# Reading the interface of a minibinder against MraZ, swap by swap

The starting design is a 71-residue minibinder that lays two helices against the transcriptional regulator MraZ from Planctomycetota.

Target sequence: MFITGEVRRTIDDRFRLTLPPDFAEGISDEDGNVIVAKERTGCLSLWRSEEWKKRLDSGVELLRQKIDSGRMEGRWGDVQRLGRLLSTRHQQVTLAKRSRLLIPEGFRQFLGSTAGQEVVVVGAVICVEIWNPDNWLDVLKTEMPDFGDLFKTLTE

Starting binder: SSPAERERRRKMAKEIRIGIKGMYQNKDFALLMREKNKDTSSPEDKAGWKKLLKDIDDKIADMKRRLAAVQ

Backbone model:
Amino acid sequence: MFITGEVRRTIDDRFRLTLPPDFAEGISDEDGNVIVAKERTGCLSLWRSEEWKKRLDSGVELLRQKIDSGRMEGRWGDVQRLGRLLSTRHQQVTLAKRSRLLIPEGFRQFLGSTAGQEVVVVGAVICVEIWNPDNWLDVLKTEMPDFGDLFKTLTE
Amino acid sequence: SSPAERERRRKMAKEIRIGIKGMYQNKDFALLMREKNKDTSSPEDKAGWKKLLKDIDDKIADMKRRLAAVQ
């Protein structure tokens, strides 16, 4: 299912955020679990758990293949370091009432938002993104001129 | 036109309509942010808002022309 659209939502005084139902359905499993990930400064992404696991496993396997081929010989320490960083960049969260996300404390500063602040929630095809409004504005200012060219490239 | 061609045009039109809705959502957000910043806007800031809103409007117009061409 492709998740599309943009809405504004307010983070309440307990750092909870209500997702649109169709966004929540697109990224949650039968138990209401989602993966919250640090995407880029001012942006958190939300993923269906099995989709996130596939992406994580594929990245680790690619690095293993490069190390085994001798291109990264002596780099097992770097793989371990990357593994530690990846382990702190995502967390499983269960949505309350299938749509309400409690933003984990370790992710709040990365988002750069405070309780009571409005955020932008974006359907990004295979995931949902939560954006600090100032950072989302920067995206529009810098990426809007190029979007048409990308769209033509991907649809031609 | 063949049934396959009509279906391809229908799907393309649907995709373009979704994109137009997204552009209007971006415009609404830009207008909101401009209003929130109106009291601290320099001349450069005002030019930046004008450029952003024009870029969005131009994209909407282009997408509407493409929609008309496939319907």

On binder helix 1, Phe29 sits in a hydrophobic patch formed by the target's Val120, Pro133, Trp136, Leu137 and Leu140. The same helix reaches the charged strand residues Glu6, Arg8 and Glu118 of MraZ, while helix 2 rests Trp49 and Leu52 against a target helix.

All structures here are computed, and each change in binding reflects how a prediction model rates the interface, with nothing measured. Every mutant is built on and compared with the best design so far, the incumbent.

## 1. F29R and K36R

Binder Phe29 occupies the hydrophobic patch, and Lys36 forms a salt bridge with target Glu118. With arginine at both positions, the modelled interaction gets weaker, and no reliable binding mode emerges. Burying a charge in place of the ring is the likelier problem, although the two swaps are not separated.

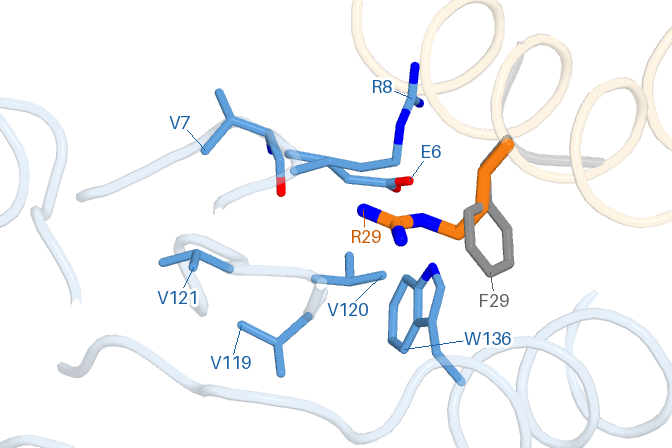
F29R laid onto the incumbent's pose, with the old side chain in gray, the new one in orange and target residues, including Arg8, Val120 and Trp136, in blue. Each close-up shows one of several predicted models, with close polar atoms joined by dashes; some don't hold up in repeat predictions, and the text doesn't count them.

## 2. Q25H

The binder's Gln25 lies against target Glu6 and hydrogen-bonds to its backbone. Histidine comes out behind in the prediction, leaving the binder's placement uncertain. Its shorter, stiffer side chain may be unable to reach the strand backbone as the glutamine amide does.

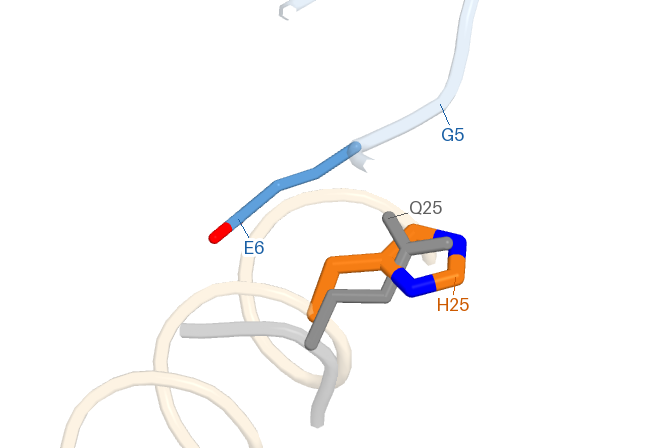
Q25H beside target Gly5 and Glu6.

## 3. F29I

This swap changes binder Phe29 alone, keeping a hydrophobic residue facing target Val120, Trp136 and their neighbours. It is predicted to be damaging. There is no dependable pose to inspect, but a short, branched isoleucine probably cannot span the surface that the ring covers.

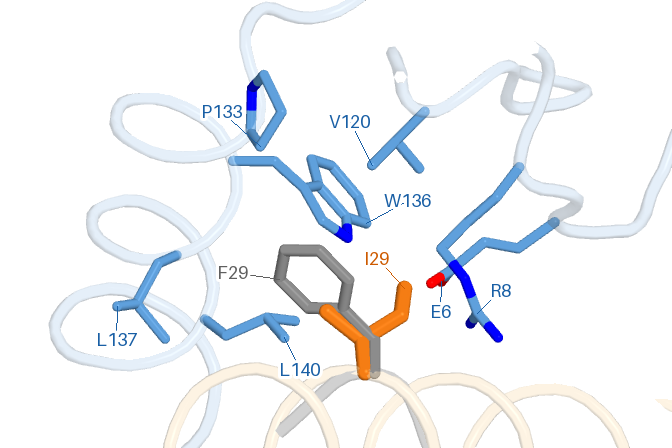
F29I overlaid on the incumbent's pose, among target Val120, Pro133, Trp136, Leu137 and Leu140.

## 4. L32Y

Leu32 on binder helix 1 leans on target Arg8. With tyrosine there, the modelled interaction gets much stronger, and this mutant becomes the incumbent.

Tyr32 keeps the Arg8 contact and adds a hydrogen bond to target Glu118. Elsewhere, binder Asn26 gains a hydrogen bond to target Glu6. Tyrosine plausibly suits this charged surface because it offers a flat face for arginine to lie against and a hydroxyl for the nearby carboxylate.

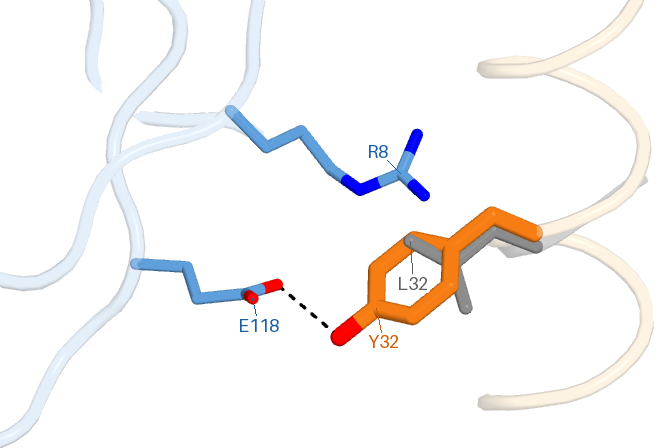
L32Y with target Arg8 and Glu118.

## 5. I56F

On binder helix 2, Ile56 touches target Met144. The phenylalanine mutant falls behind in the prediction, even though the ring reaches target Leu140 as well as Met144. The contacts do not explain the loss, though the extra bulk may disturb how the helices sit.

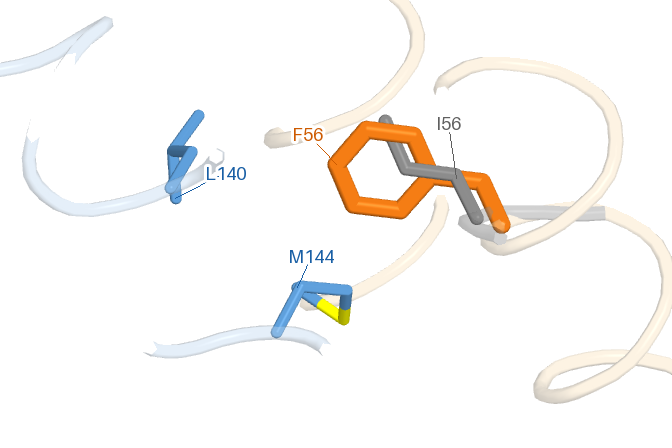
I56F next to target Leu140 and Met144.

## 6. F29I

The isoleucine swap returns, now in a binder carrying Tyr32, where Phe29 still fills the same target patch. The modelled interaction becomes far weaker, with no trustworthy docking arrangement. Apparently the hydrogen bonds gained with Tyr32 cannot make up for losing the central ring.

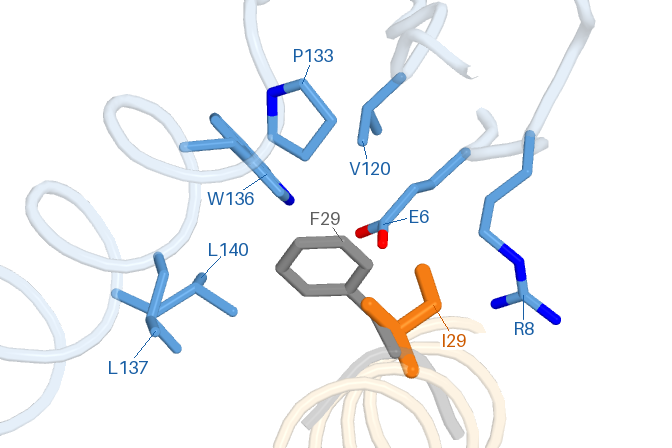
F29I superimposed on the Tyr32 incumbent's pose, near target Val120, Trp136 and Leu140.

## 7. N26W

Binder Asn26 hydrogen-bonds to target Glu6 while resting against Leu140. Tryptophan is predicted to be severely damaging, and the binder cannot be placed with confidence. A small amide fits between a charged strand residue and a hydrophobic helix face, whereas an indole likely crowds that space and forfeits the hydrogen bond.

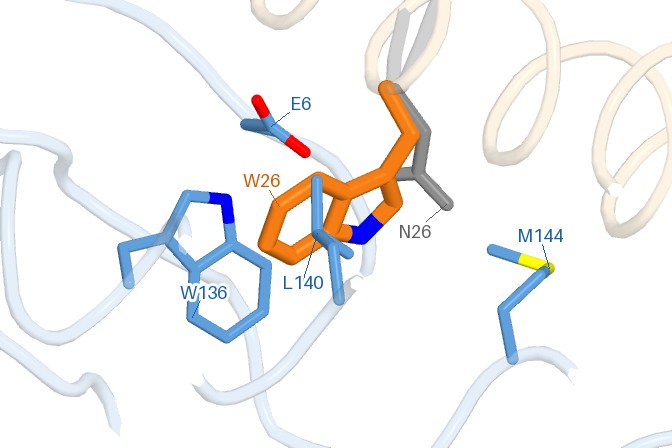
N26W laid onto the incumbent's pose, with target Glu6, Trp136, Leu140 and Met144.

## 8. D28I

The binder's Asp28 only grazes target Arg8. Isoleucine comes out far behind in the prediction and yields no convincing complex. So light a contact does not account for so large a loss. One possibility is that aspartate's negative charge complements the arginine even without close packing.

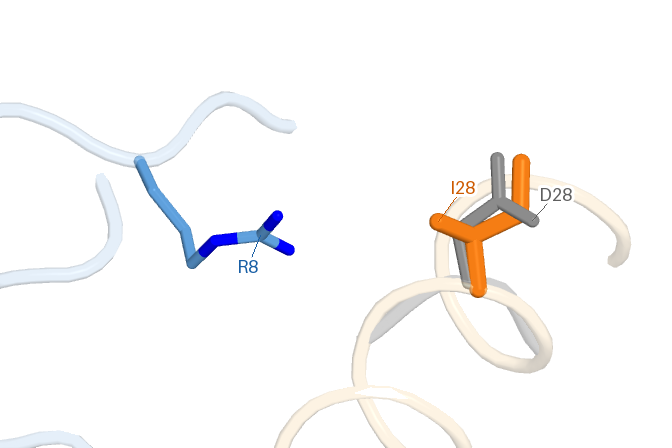
D28I overlaid on the incumbent's pose beside target Arg8.

## 9. R66Y

Near the end of binder helix 2, Arg66 brushes target Gly148 and Phe151. Tyrosine is predicted to be tolerated, with essentially no change, so the incumbent stays. The new ring does settle against Phe151, but at this edge of the interface the added packing may merely offset whatever arginine provides.

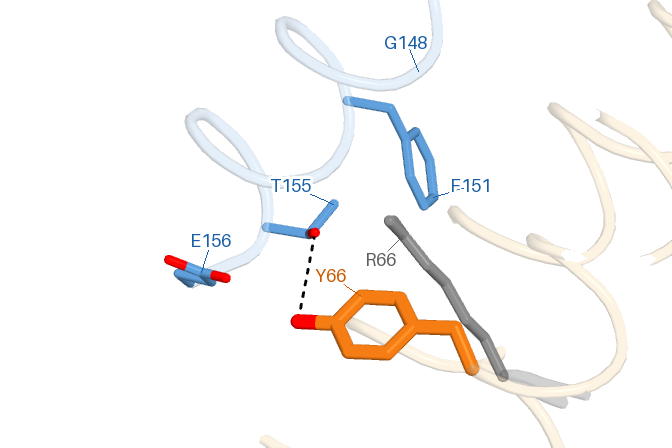
R66Y near target Gly148, Phe151, Thr155 and Glu156.

## 10. M23L

In the incumbent, binder Met23 lies against target Met144 and Phe147. Leucine comes out ahead in the prediction and is carried forward alongside Tyr32.

Leu23 touches the same residues, so the contacts alone offer no explanation. Leucine has fewer rotatable bonds than methionine and may simply present a better-defined shape to this hydrophobic surface.

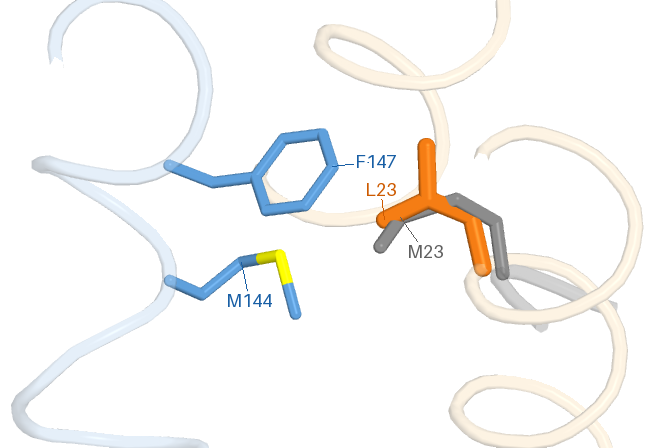
M23L against target Met144 and Phe147.

## 11. L52W and K59F

Both swaps fall on binder helix 2. Leu52 contacts target Leu140 and Lys141, while Lys59 runs along target Met144, Pro145 and Phe147 and hydrogen-bonds to the Pro145 backbone. Together they make the modelled interaction much weaker, and the pose becomes unreliable. Tryptophan may be too large, and phenylalanine cannot supply lysine's hydrogen bond, so either swap could be responsible.

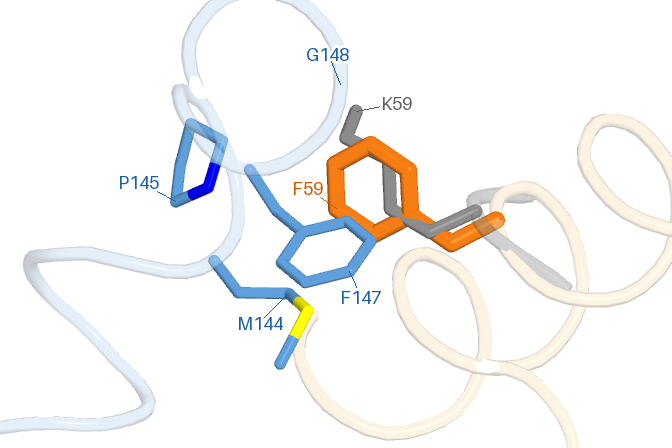
K59F placed on the incumbent's pose, with target Met144, Pro145, Phe147 and Gly148.

## 12. E15N and K36L

Binder Glu15 sits at the fringe of target Phe151 and Thr155, and binder Lys36 now makes only glancing contact with target Glu118. The prediction puts this pair far behind, without a well-defined complex. Those faint contacts say little about why. Asparagine is a poor helix former and leucine removes a positive charge near Glu118, but neither effect is isolated.

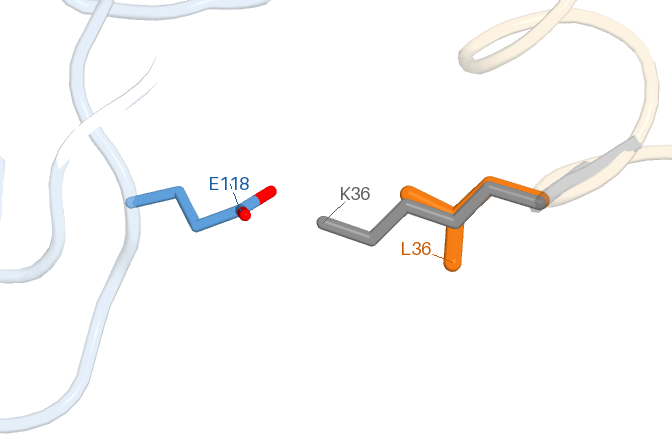
K36L superimposed on the incumbent's pose next to target Glu118.

## 13. N26R and K36Y

The binder's Asn26 bonds to target Glu6 and touches Leu140 and Met144, while its Lys36 skims target Glu118. Replacing both is predicted to be highly damaging, and no credible pose results. Arginine could in principle pair with Glu6, but this result and N26W both fit a site with little spare room. K36Y may contribute too.

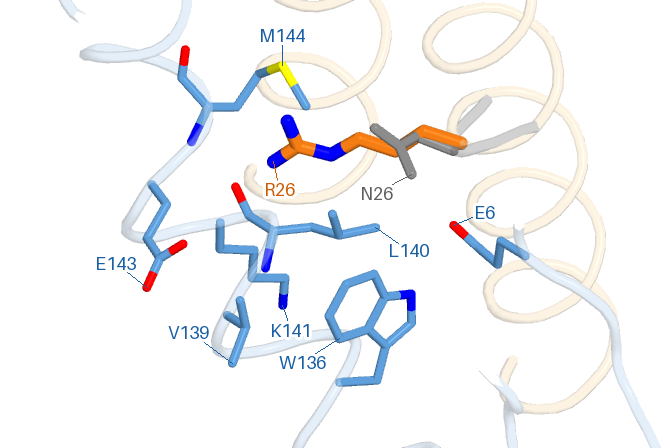
N26R laid onto the incumbent's pose, among target residues including Glu6, Trp136, Leu140 and Met144.

## 14. F29W and R66V

Binder Phe29 now touches target Arg8 as well as the hydrophobic patch, and binder Arg66 hydrogen-bonds to the backbone of target Gly148. The modelled interaction weakens sharply with these swaps, leaving the binding geometry unresolved. Since position 66 accepted tyrosine earlier, suspicion falls mainly on tryptophan overfilling the patch, though valine is untested alone.

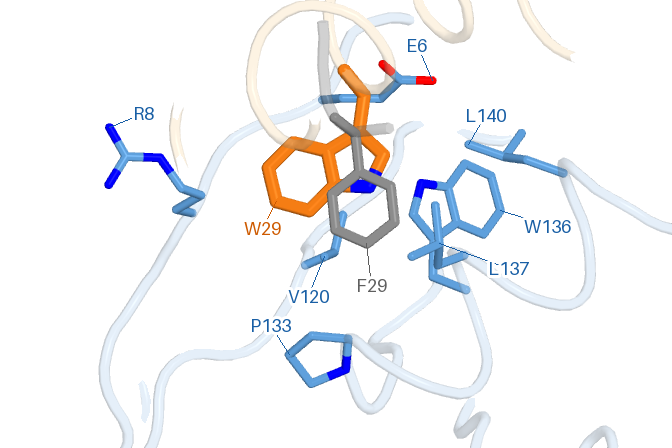
F29W with target Arg8, Val120, Pro133, Trp136, Leu137 and Leu140.

## 15. E15L

Glu15, on binder helix 1, makes only marginal contact with target Phe151 and Thr155. Leucine is predicted to be advantageous and joins the incumbent.

Leu15 nestles against target Phe2 and Thr155. A helix-friendly hydrophobic residue probably suits this aromatic neighbourhood better than a carboxylate, which is costly to take out of water.

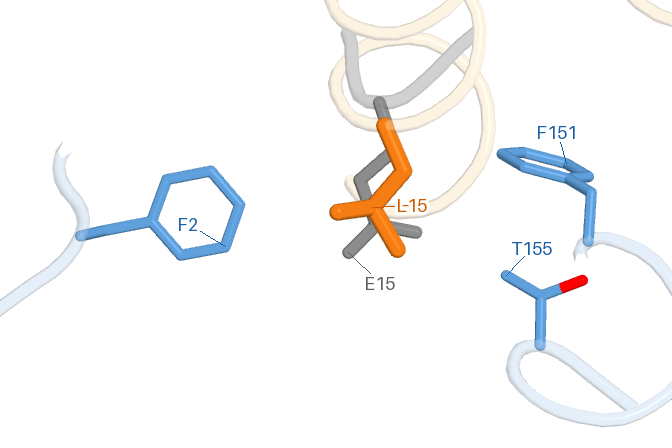
E15L near target Phe2, Phe151 and Thr155.

## 16. L15F and L52M

Binder Leu15 meets target Phe2 and Thr155, and binder Leu52 meets target Leu140 and Lys141. This mutant comes out behind in the prediction. Both new side chains keep those partners, with Phe15 adding target Phe151 and Met52 adding target Leu137, so lost contacts are not the explanation. Ring bulk or methionine's flexibility might cost more than the extra reach returns.

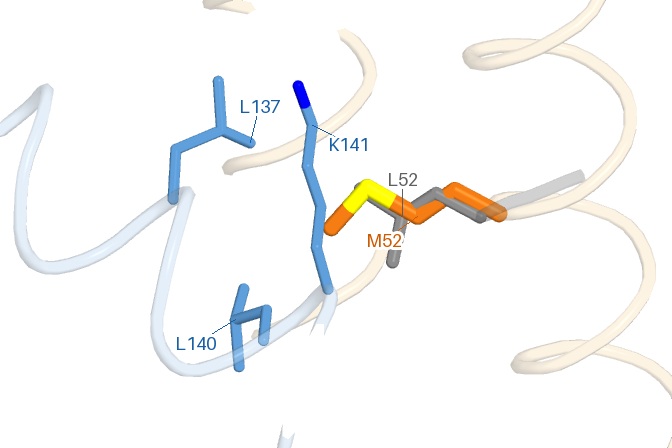
L52M alongside target Leu137, Leu140 and Lys141.

## 17. G19S and W49Y

Gly19 on binder helix 1 is just within reach of target Phe147, and Trp49 on helix 2 rests on target Leu137. The modelled interaction gets stronger, and both swaps are kept.

Tyr49 retains the Leu137 contact, and Ser19 lightly touches target Phe147 and Phe151. Elsewhere, binder Met12 and Leu15 gain packing against target Phe151, and binder Leu52 reaches target Met144. Replacing glycine may steady the helix, or the smaller aromatic may let the binder settle differently, but the credit belongs to the pair.

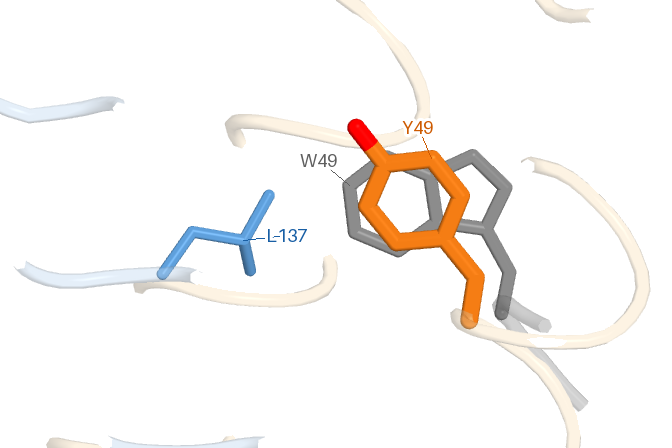
W49Y beside target Leu137.

## The final design and what MraZ wants

The best design overall carries E15L, G19S, M23L, L32Y and W49Y. It comes out far ahead of the start in the prediction, with a confidently modelled interface.

Final binder: SSPAERERRRKMAKLIRISIKGLYQNKDFALYMREKNKDTSSPEDKAGYKKLLKDIDDKIADMKRRLAAVQ

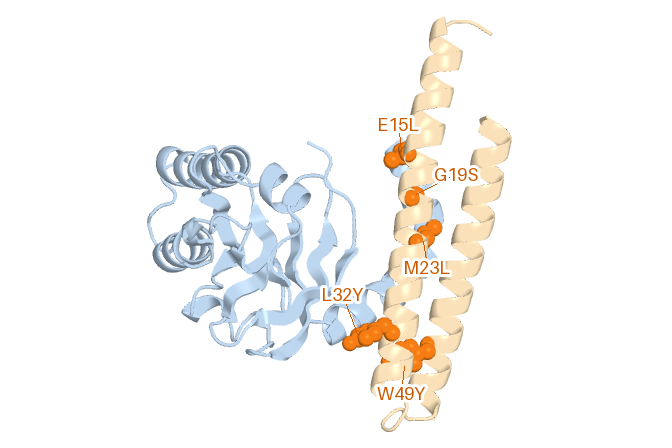
The whole final complex, with the target in pale blue, the binder in pale orange and side chains that differ from the start as orange spheres.

The predictions favor phenylalanine at binder position 29, seated among target Val120, Pro133, Trp136, Leu137 and Leu140. Beside it, they favor polar groups matched to the target's strands: Gln25 and a compact Asn26 for Glu6, Asp28 near Arg8, and Tyr32 for Arg8 and Glu118.

Along the target's surface from Met144 to Thr155, medium-sized hydrophobic residues do well, namely leucines at binder positions 15 and 23. Binder Ser19 and Tyr49 are favored together. On helix 2, the predictions support keeping Leu52, Ile56 and Lys59, although the evidence for positions 52 and 59, as for Lys36 on helix 1, comes only from paired swaps.

The things to avoid are replacing binder Phe29, putting large residues at position 26, and trading Asp28 for a hydrophobic side chain. Extra bulk at positions 15, 52 and 56 also deserves caution, since a side chain can touch more of MraZ while the predicted interaction gets weaker.